The target was a large polyvalent protein associated domain-containing protein from Bacillota.

Target sequence: MGLFFGKRKPAPGQPSGDWPWTLNVSGALRPNFGTWEMIVSELRELNLEEADSFLILEQKDPRDPQNYWFIQSAINRAGPHPGWYTVEVGWGSRQGKALWDLDVQTLEEAVPFFRAAYDRKAVDLSGFEDMSDMLG

Starting minibinder sequence: MEVLVAINKKGALVQILDEDGNVVKYGRADRQEAEETEDAYIVYFINSKGKVVAQKTFPKDDPNLTPRVRKLIEETLKKQ

Backbone model:
């Protein structure tokens, strides 16, 4: 239910309840990011044919853009799971930053993480690898 | 300009930031290349068409040059 008594930092894995969202699709900003159906459609369209196919759902604190939260995805070209979705959840502040990473094989596996974010609920990071020391 | 990126073997989504922290460009890299100078590592983020989409310099005393990042950069240098 939002903020209590001056707490502005989101909980781990949980987006802010009141920071504005932006959606970036393969480098193109969607300024009035539309419906849940649009997010699902863009996830489905991720591909390996285009060099720049990716999706980023991001928020920044309008009072201090060094406070941010995002969930993002692309189809892996390399690594242990080529052809799978990477799903990455990250956040940062002046005190530190975090990045959590999971490869899932199918759209149906990726969607629930984006749904939780869209609903501004905590994303379940069990099963994710902590890659926070790799975000710089 | 600053570059925010996760460095890993499977590639990265990268952001290029202005001095105020606003993202001015997004990119996708599928691999890295690296070089070492006397004082720094330079990492090049490269897309599937071979274009460098971002470049990040890590001074050898940089706090972001964590043990795991250093190991990945050193492995990258060795393979080249």
């Amino acid at each position: 239910m939002g903020l209590f008594f001056g707490k502005r930092k989101p909980a781990p894995g949980q987006p802010s309840g009141d920071w504005p969202w932006t959606l970036n699709v393969s480098g193109a900003l969607r300024p009035n990011f539309g419906t849940w159906e649009m997010i699902v459609s863009e996830l489905r369209e991720l591909n390996l044919e285009e060099a720049d196919s990716f999706l980023i759902l991001e928020q920044k604190d309008p009072r201090d853009p060094q406070n941010y939260w995002f969930i993002q995805s692309a189809i892996n070209r390399a690594g242990p799971h080529p052809g799978w979705y990477t799903v990455e959840v990250g956040w940062g502040s002046r005190q530190g930053k975090a990045l959590w990473d999971l490869d899932v094989q199918t759209l149906e596996e990726a969607v629930p993480f984006f749904r939780a974010a869209y609903d501004r609920k905590a994303v379940d990071l069990s099963g994710f690898e902590d890659m926070s020391d790799m975000l710089g | 300009m600053e570059v925010l990126v996760a460095i890993n073997k499977k590639g990265a989504l990268v952001q290029i930031l202005d001095e105020d922290g606003n993202v001015v460009k997004y990119g996708r890299a599928d691999r890295q290349e690296a070089e070492e100078t006397e004082d720094a590592y330079i990492v090049y983020f490269i897309n599937s068409k071979g274009k460098v989409v971002a470049q990040k310099t890590f001074p050898k005393d940089d706090p972001n040059l964590t043990p795991r990042v250093r190991k990945l950069i050193e492995e990258t240098l060795k393979k080249q």

All structures and changes in binding described here were computed, and none was measured.

The first variant, L13S, was a far poorer predicted binder than the starting design, which remained the parent sequence. L13, on the binder's second strand, had rested against the target's F54 and Q72. With serine there, the complex could not be modelled with confidence, so no new contacts could be assigned. A small polar side chain probably failed to replace the hydrophobic cover that leucine gave the F54 ring.

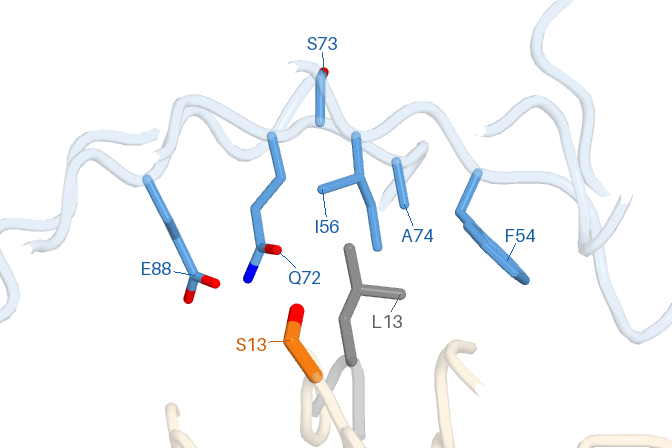
L13S laid onto the parent's pose near target F54, I56 and Q72, with the old side chain gray, the new one orange and target residues blue. These views use one predicted model apiece and draw its polar contacts as dashes; the discussion ignores those that don't recur across predictions.

N47W, in a binder loop, ranked lower than the parent sequence. Asparagine had only grazed the target's A51, whereas tryptophan lay against target R77, and the binder shifted. Binder N8 reached target E129 and M131, and binder K10 met P80, but binder L4, I7 and K10 lost their respective contacts with target L135, M134 and T86. Accommodating the bulky ring seemed to cost more across the interface than it returned locally.

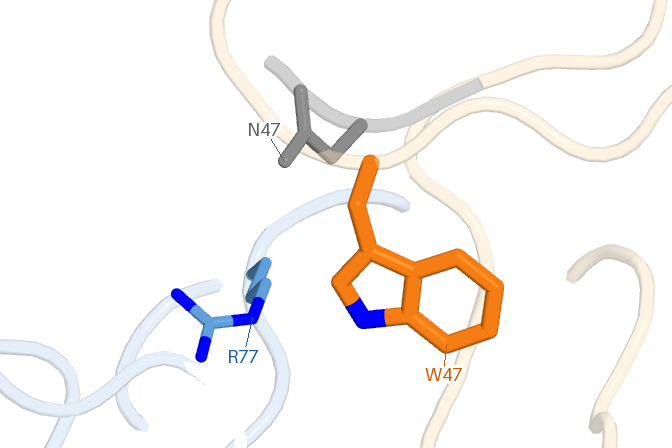
N47W beside target R77, with the old binder laid onto the new pose.

The substitution R68P was predicted to weaken binding. From the binder's helix, R68 had formed salt bridges with the target's E129 and D133, hydrogen-bonded to the D130 backbone and leaned on D133 and M134. Proline kept only the M134 contact. New contacts elsewhere, from binder Q15 to target Q72 and binder F58 to target G136, did not compensate. The likely cost was the removal of a positive charge from beside an acidic stretch.

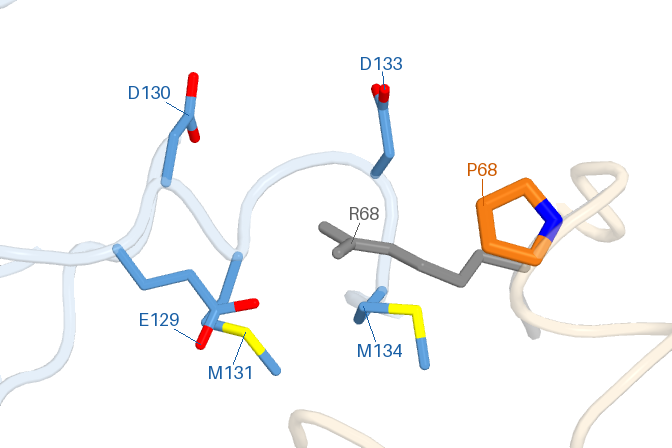
R68P with target E129, D130, D133 and M134.

V5H left predicted binding about the same and was not kept. V5, in the loop after the binder's first strand, had made a backbone-to-backbone hydrogen bond with the target's G136. Histidine lost that bond and only brushed target M134 and L135. Meanwhile binder E2 gained a salt bridge to target K97, and binder L4 and N8 met target F70 and M131, which may have balanced the loss.

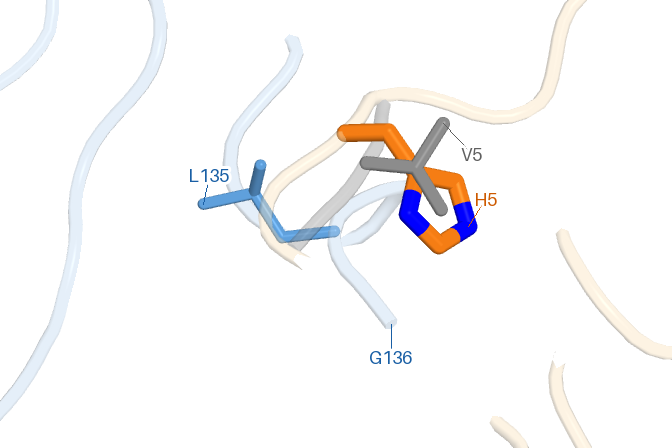
V5H next to target L135 and G136.

At the same position, V5F also ranked about level with the parent sequence. Phenylalanine preserved the backbone hydrogen bond to the target's G136 and added packing against that residue. A glycine at the end of a chain offers little surface for burying an aromatic ring, which may be why the added contact brought no clear benefit. Valine stayed.

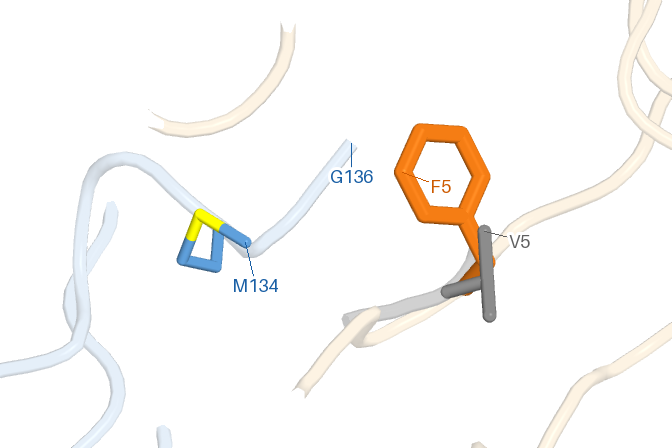
V5F near target M134 and G136.

I7V, further along that loop, was computed to be unfavorable. Both residues made the same main-chain hydrogen bond with the target's M134, and the variant even gained a contact between binder N8 and target M131. The contacts did not explain the result. Valine is one carbon smaller and might have supported the loop less well, but that remained conjecture.

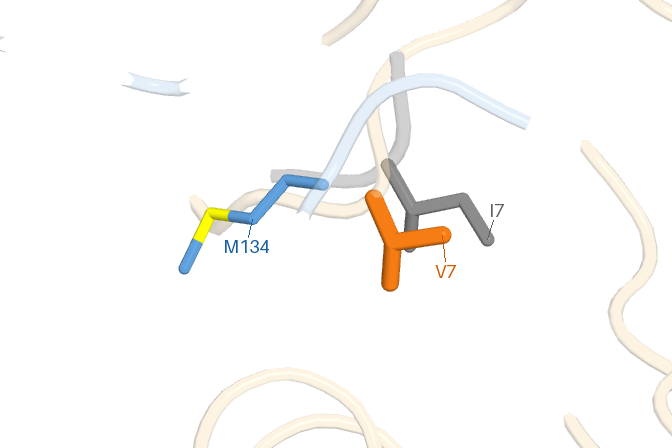
I7V beside target M134.

R68H ranked far lower than the parent sequence. No reliable placement of the binder emerged, so what became of arginine's salt bridges to the target's E129 and D133 was unknown. Histidine is shorter than arginine and mostly uncharged at neutral pH, and it probably supplied neither the reach nor the charge suited to this acidic segment.

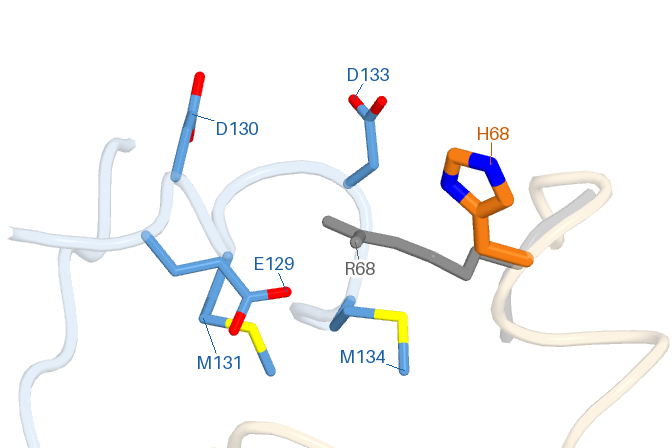
R68H with target E129, D130, D133 and M134.

V69K was a far better predicted binder and became the parent sequence. Valine, on the binder's helix, had touched only the target's M134. Lysine lay along D133 and M134 and hydrogen-bonded to the backbone of L135 and G136, at the end of the target chain. Binder A6 and I7 also settled against target L135 and M134, and binder E2 formed a salt bridge with target K97. Lysine plausibly suited the site because its hydrocarbon stem preserved the packing while its amino group reached backbone oxygens that valine could not engage.

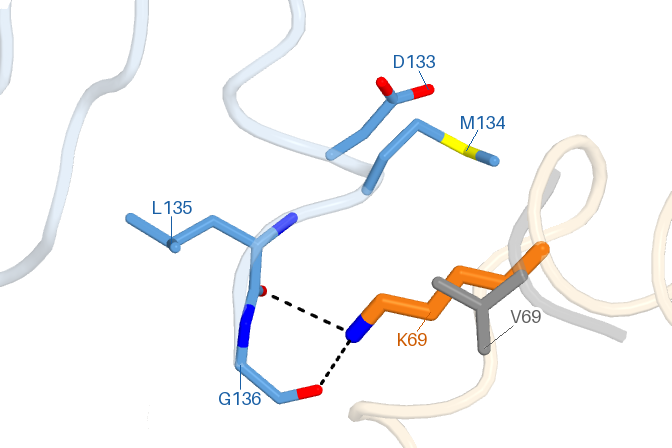
V69K alongside target D133, M134, L135 and G136.

With K69 in place, R68A was predicted to weaken binding greatly. Alanine was left with a glancing contact to the target's M134, without the salt bridges to E129 and D133 or the hydrogen bond to the D130 backbone. Binder E2, L4 and N22 also parted from target K97, Y68 and P65, respectively. The neighboring lysine apparently could not stand in for a long, positively charged side chain at position 68.

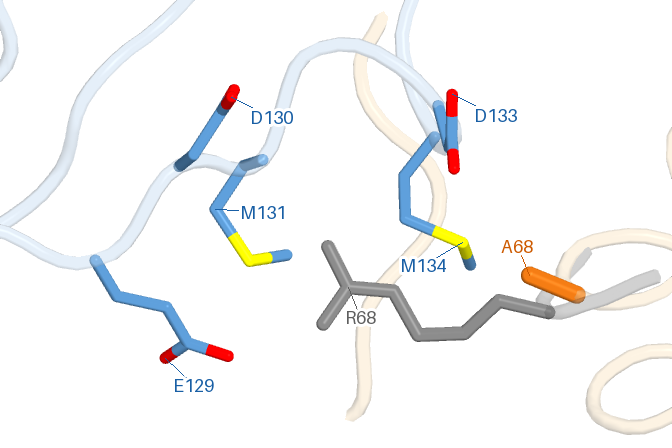
R68A with target E129, D130, D133 and M134.

The V5L variant was a poorer predicted binder than the parent sequence. Leucine retained the backbone hydrogen bond to the target's G136, but binder A6 lost its packing against target L135, as did binder R28 against target D52. Size alone was an unlikely cause, since histidine and phenylalanine had been tolerated, although before K69 was introduced. The contacts of position 5 itself gave no explanation.

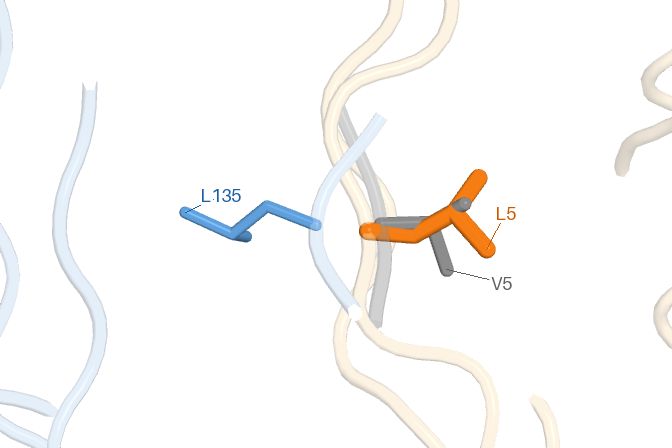
V5L next to target L135.

G21M, in the loop between the binder's second and third strands, ranked lower. The backbone hydrogen bond to the target's K60 survived, and methionine added packing against target P65 and Q66. However, the adjacent binder N22 lost its own contact with P65, and binder E2 and R28 lost theirs with target K97 and D52. The side chain may simply have displaced a useful neighbor, or the loop may have needed glycine's conformational freedom.

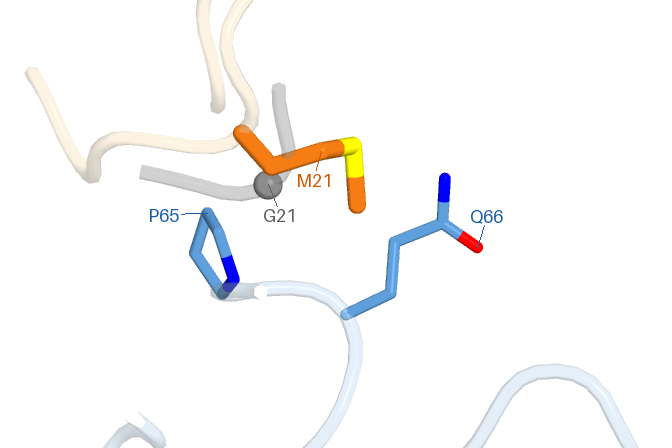
G21M beside target P65 and Q66.

Q15H was predicted to strengthen binding and joined V69K in the parent sequence. On the binder's second strand, glutamine had made only faint contact with the target's I56, E58, F70 and Q72. Histidine packed against I56 and F70 and formed a hydrogen bond with Q72, with no contact changes elsewhere. Its ring appeared well matched to this mixed patch of the target's strands, offering a flat surface to the hydrophobic residues and a nitrogen to the amide.

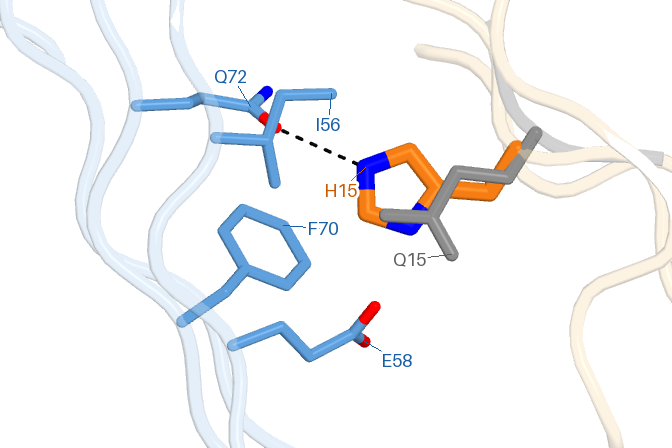
Q15H among target I56, E58, F70 and Q72.

L13M made little difference to predicted binding, and leucine was retained. Methionine kept the contacts with the target's F54 and Q72 and extended to I56, S73 and A74. Elsewhere, binder R28 exchanged target D52 for A74, and binder A6 moved off target M134. Set beside the serine variant, this suggested that position 13 needed a sizeable hydrophobic side chain, and that leucine already provided most of the benefit.

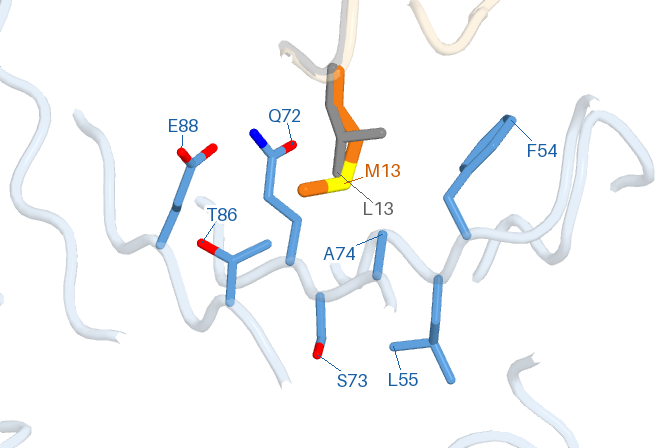
L13M with target F54, Q72, S73 and A74.

R28Y, on the binder's third strand, was computed to be roughly neutral and was not carried forward. Arginine had lain against the target's D52 and F54 and hydrogen-bonded to the backbone of S53 and I75, while sitting near the like charge of target R77. Tyrosine packed against F54 and A74 and kept the I75 bond. Relief of the repulsion may have offset the lost contacts, and a positive charge appeared dispensable here.

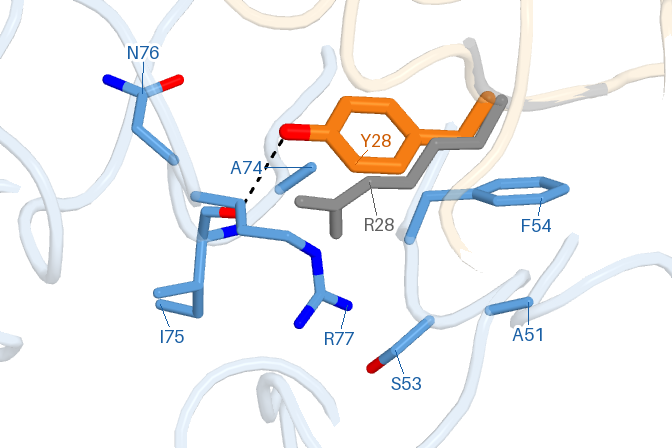
R28Y near target S53, F54, A74, I75 and R77.

The R68K variant ranked about the same as the parent sequence, which kept its arginine. Lysine held the salt bridge to the target's D133 and the packing against M134, while giving up the links to E129 and D130. Proline, histidine and alanine had all ranked lower, so the essential feature seemed to be a positive charge able to reach D133. The contacts left unexplained why proline had been less damaging than the other two.

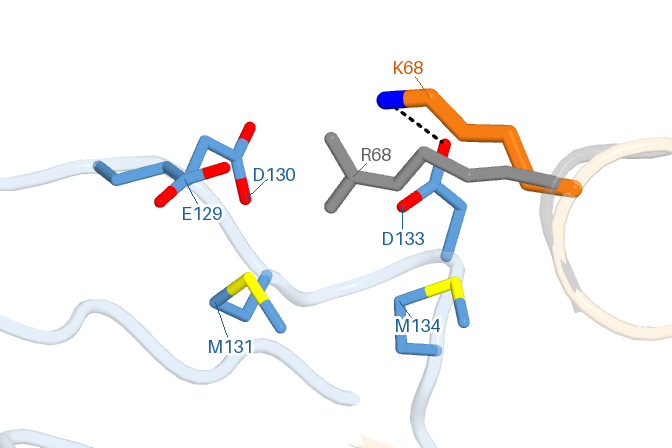
R68K with target E129, D130, D133 and M134.

Predicted binding was likewise little changed by L13I, which was not adopted. Like methionine, isoleucine added the target's I56, S73 and A74 to leucine's contacts with F54 and Q72. Binder R28 gained target A74 and drew away from D52 and R77, while binder A6 lost target M134. The patch around F54 appeared to accept several aliphatic shapes without rewarding a wider footprint.

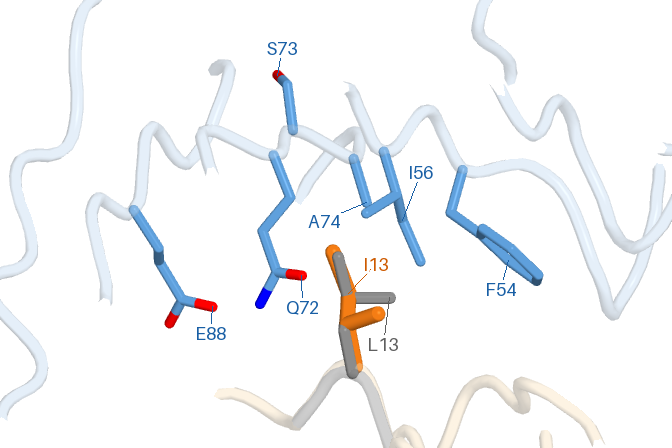
L13I among target F54, I56, Q72, S73 and A74.

E19D, in the loop after the binder's second strand, was neither a better nor a poorer predicted binder. Glutamate had scarcely reached the target's Q66, and the aspartate variant formed a backbone hydrogen bond with it. A bond at the edge of an interface competes with water and often yields little, which may have been the case here.

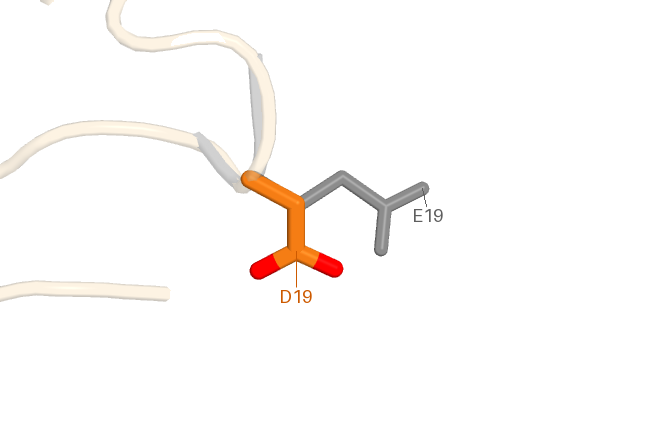
E19D, with no target residue close enough to be drawn.

Removing that charge with E19Q also had no clear effect on the ranking. The same backbone hydrogen bond to the target's Q66 replaced the marginal contact, and binder K69 gained packing against target D133. Neither length nor charge seemed to matter much among the side chains tried at this position, and E19 stayed in the parent sequence.

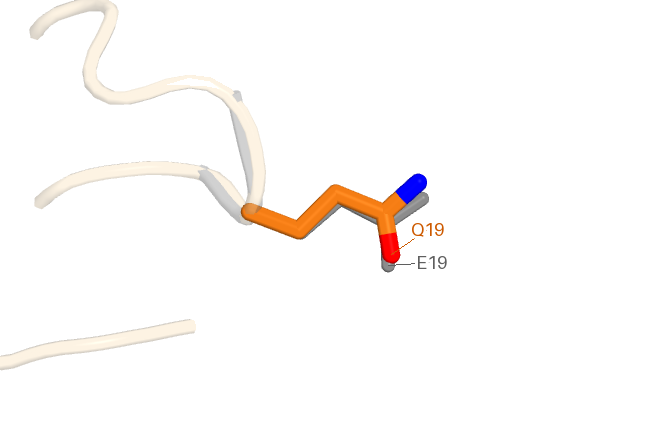
E19Q, with no target residue within drawing distance.

R28V was computed to be unfavorable. Valine still touched the target's D52 and F54 and removed the positive charge near R77, but it could not hydrogen-bond to the backbone of S53 or I75. Because tyrosine had kept the I75 bond and held its rank, this position probably called for a long side chain ending in a hydrogen-bond donor.

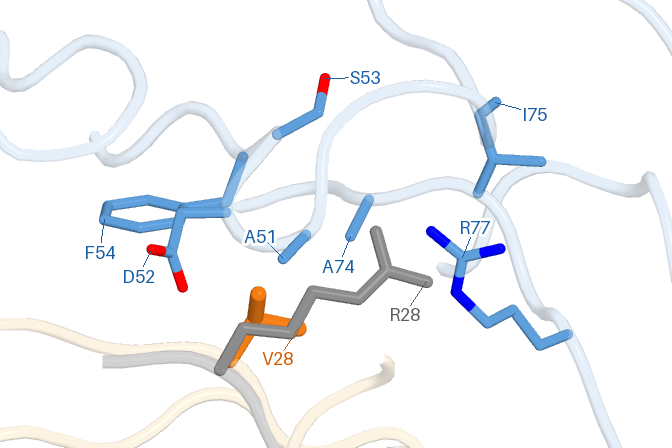
R28V near target D52, S53, F54, I75 and R77.

The best design overall was Q15H/V69K, which ranked far higher than the start and had a confidently predicted interface.

Final sequence: MEVLVAINKKGALVHILDEDGNVVKYGRADRQEAEETEDAYIVYFINSKGKVVAQKTFPKDDPNLTPRKRKLIEETLKKQ

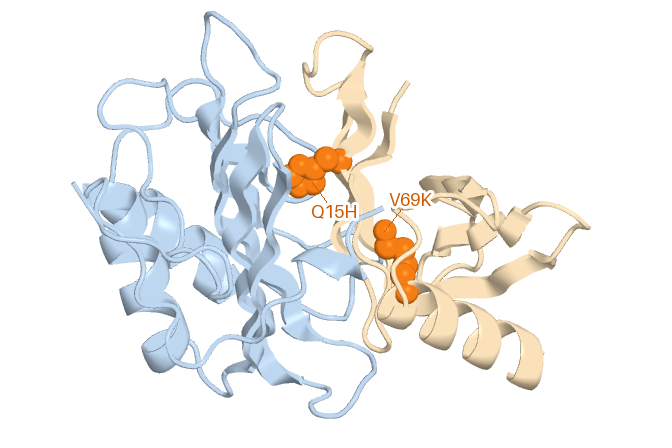
The whole final complex, with the target pale blue, the binder pale orange and the side chains of Q15H/V69K as orange spheres.

The predictions favored a binder that engaged both the target's terminal segment, E129 to G136, and the strand surface around F54. At the terminal segment, they favored arginine or lysine at binder position 68 to pair with target D133, and lysine at 69 to cover target M134 and reach the backbone beyond it. Binder L4, A6, I7 and L72 surrounded target M134 and L135 with hydrophobic contacts, while binder V5 and I7 supplied backbone hydrogen bonds.

On the strand surface, the predictions favored leucine, isoleucine or methionine at binder position 13, histidine at 15 against target I56, F70 and Q72, and arginine or tyrosine at 28 to reach the backbone of target I75. Binder K10 paired with target D101 and D103, binder D30 with target R77, and binder Y26 lay across target N24, F54 and I56, but these were never varied and their importance remained untested.

The predictions disfavored serine at binder position 13, uncharged residues at 68, and shortening to valine at 7 or 28. Extra bulk in the binder's loops at 5, 21 and 47 was neutral at best, even where it created a new contact.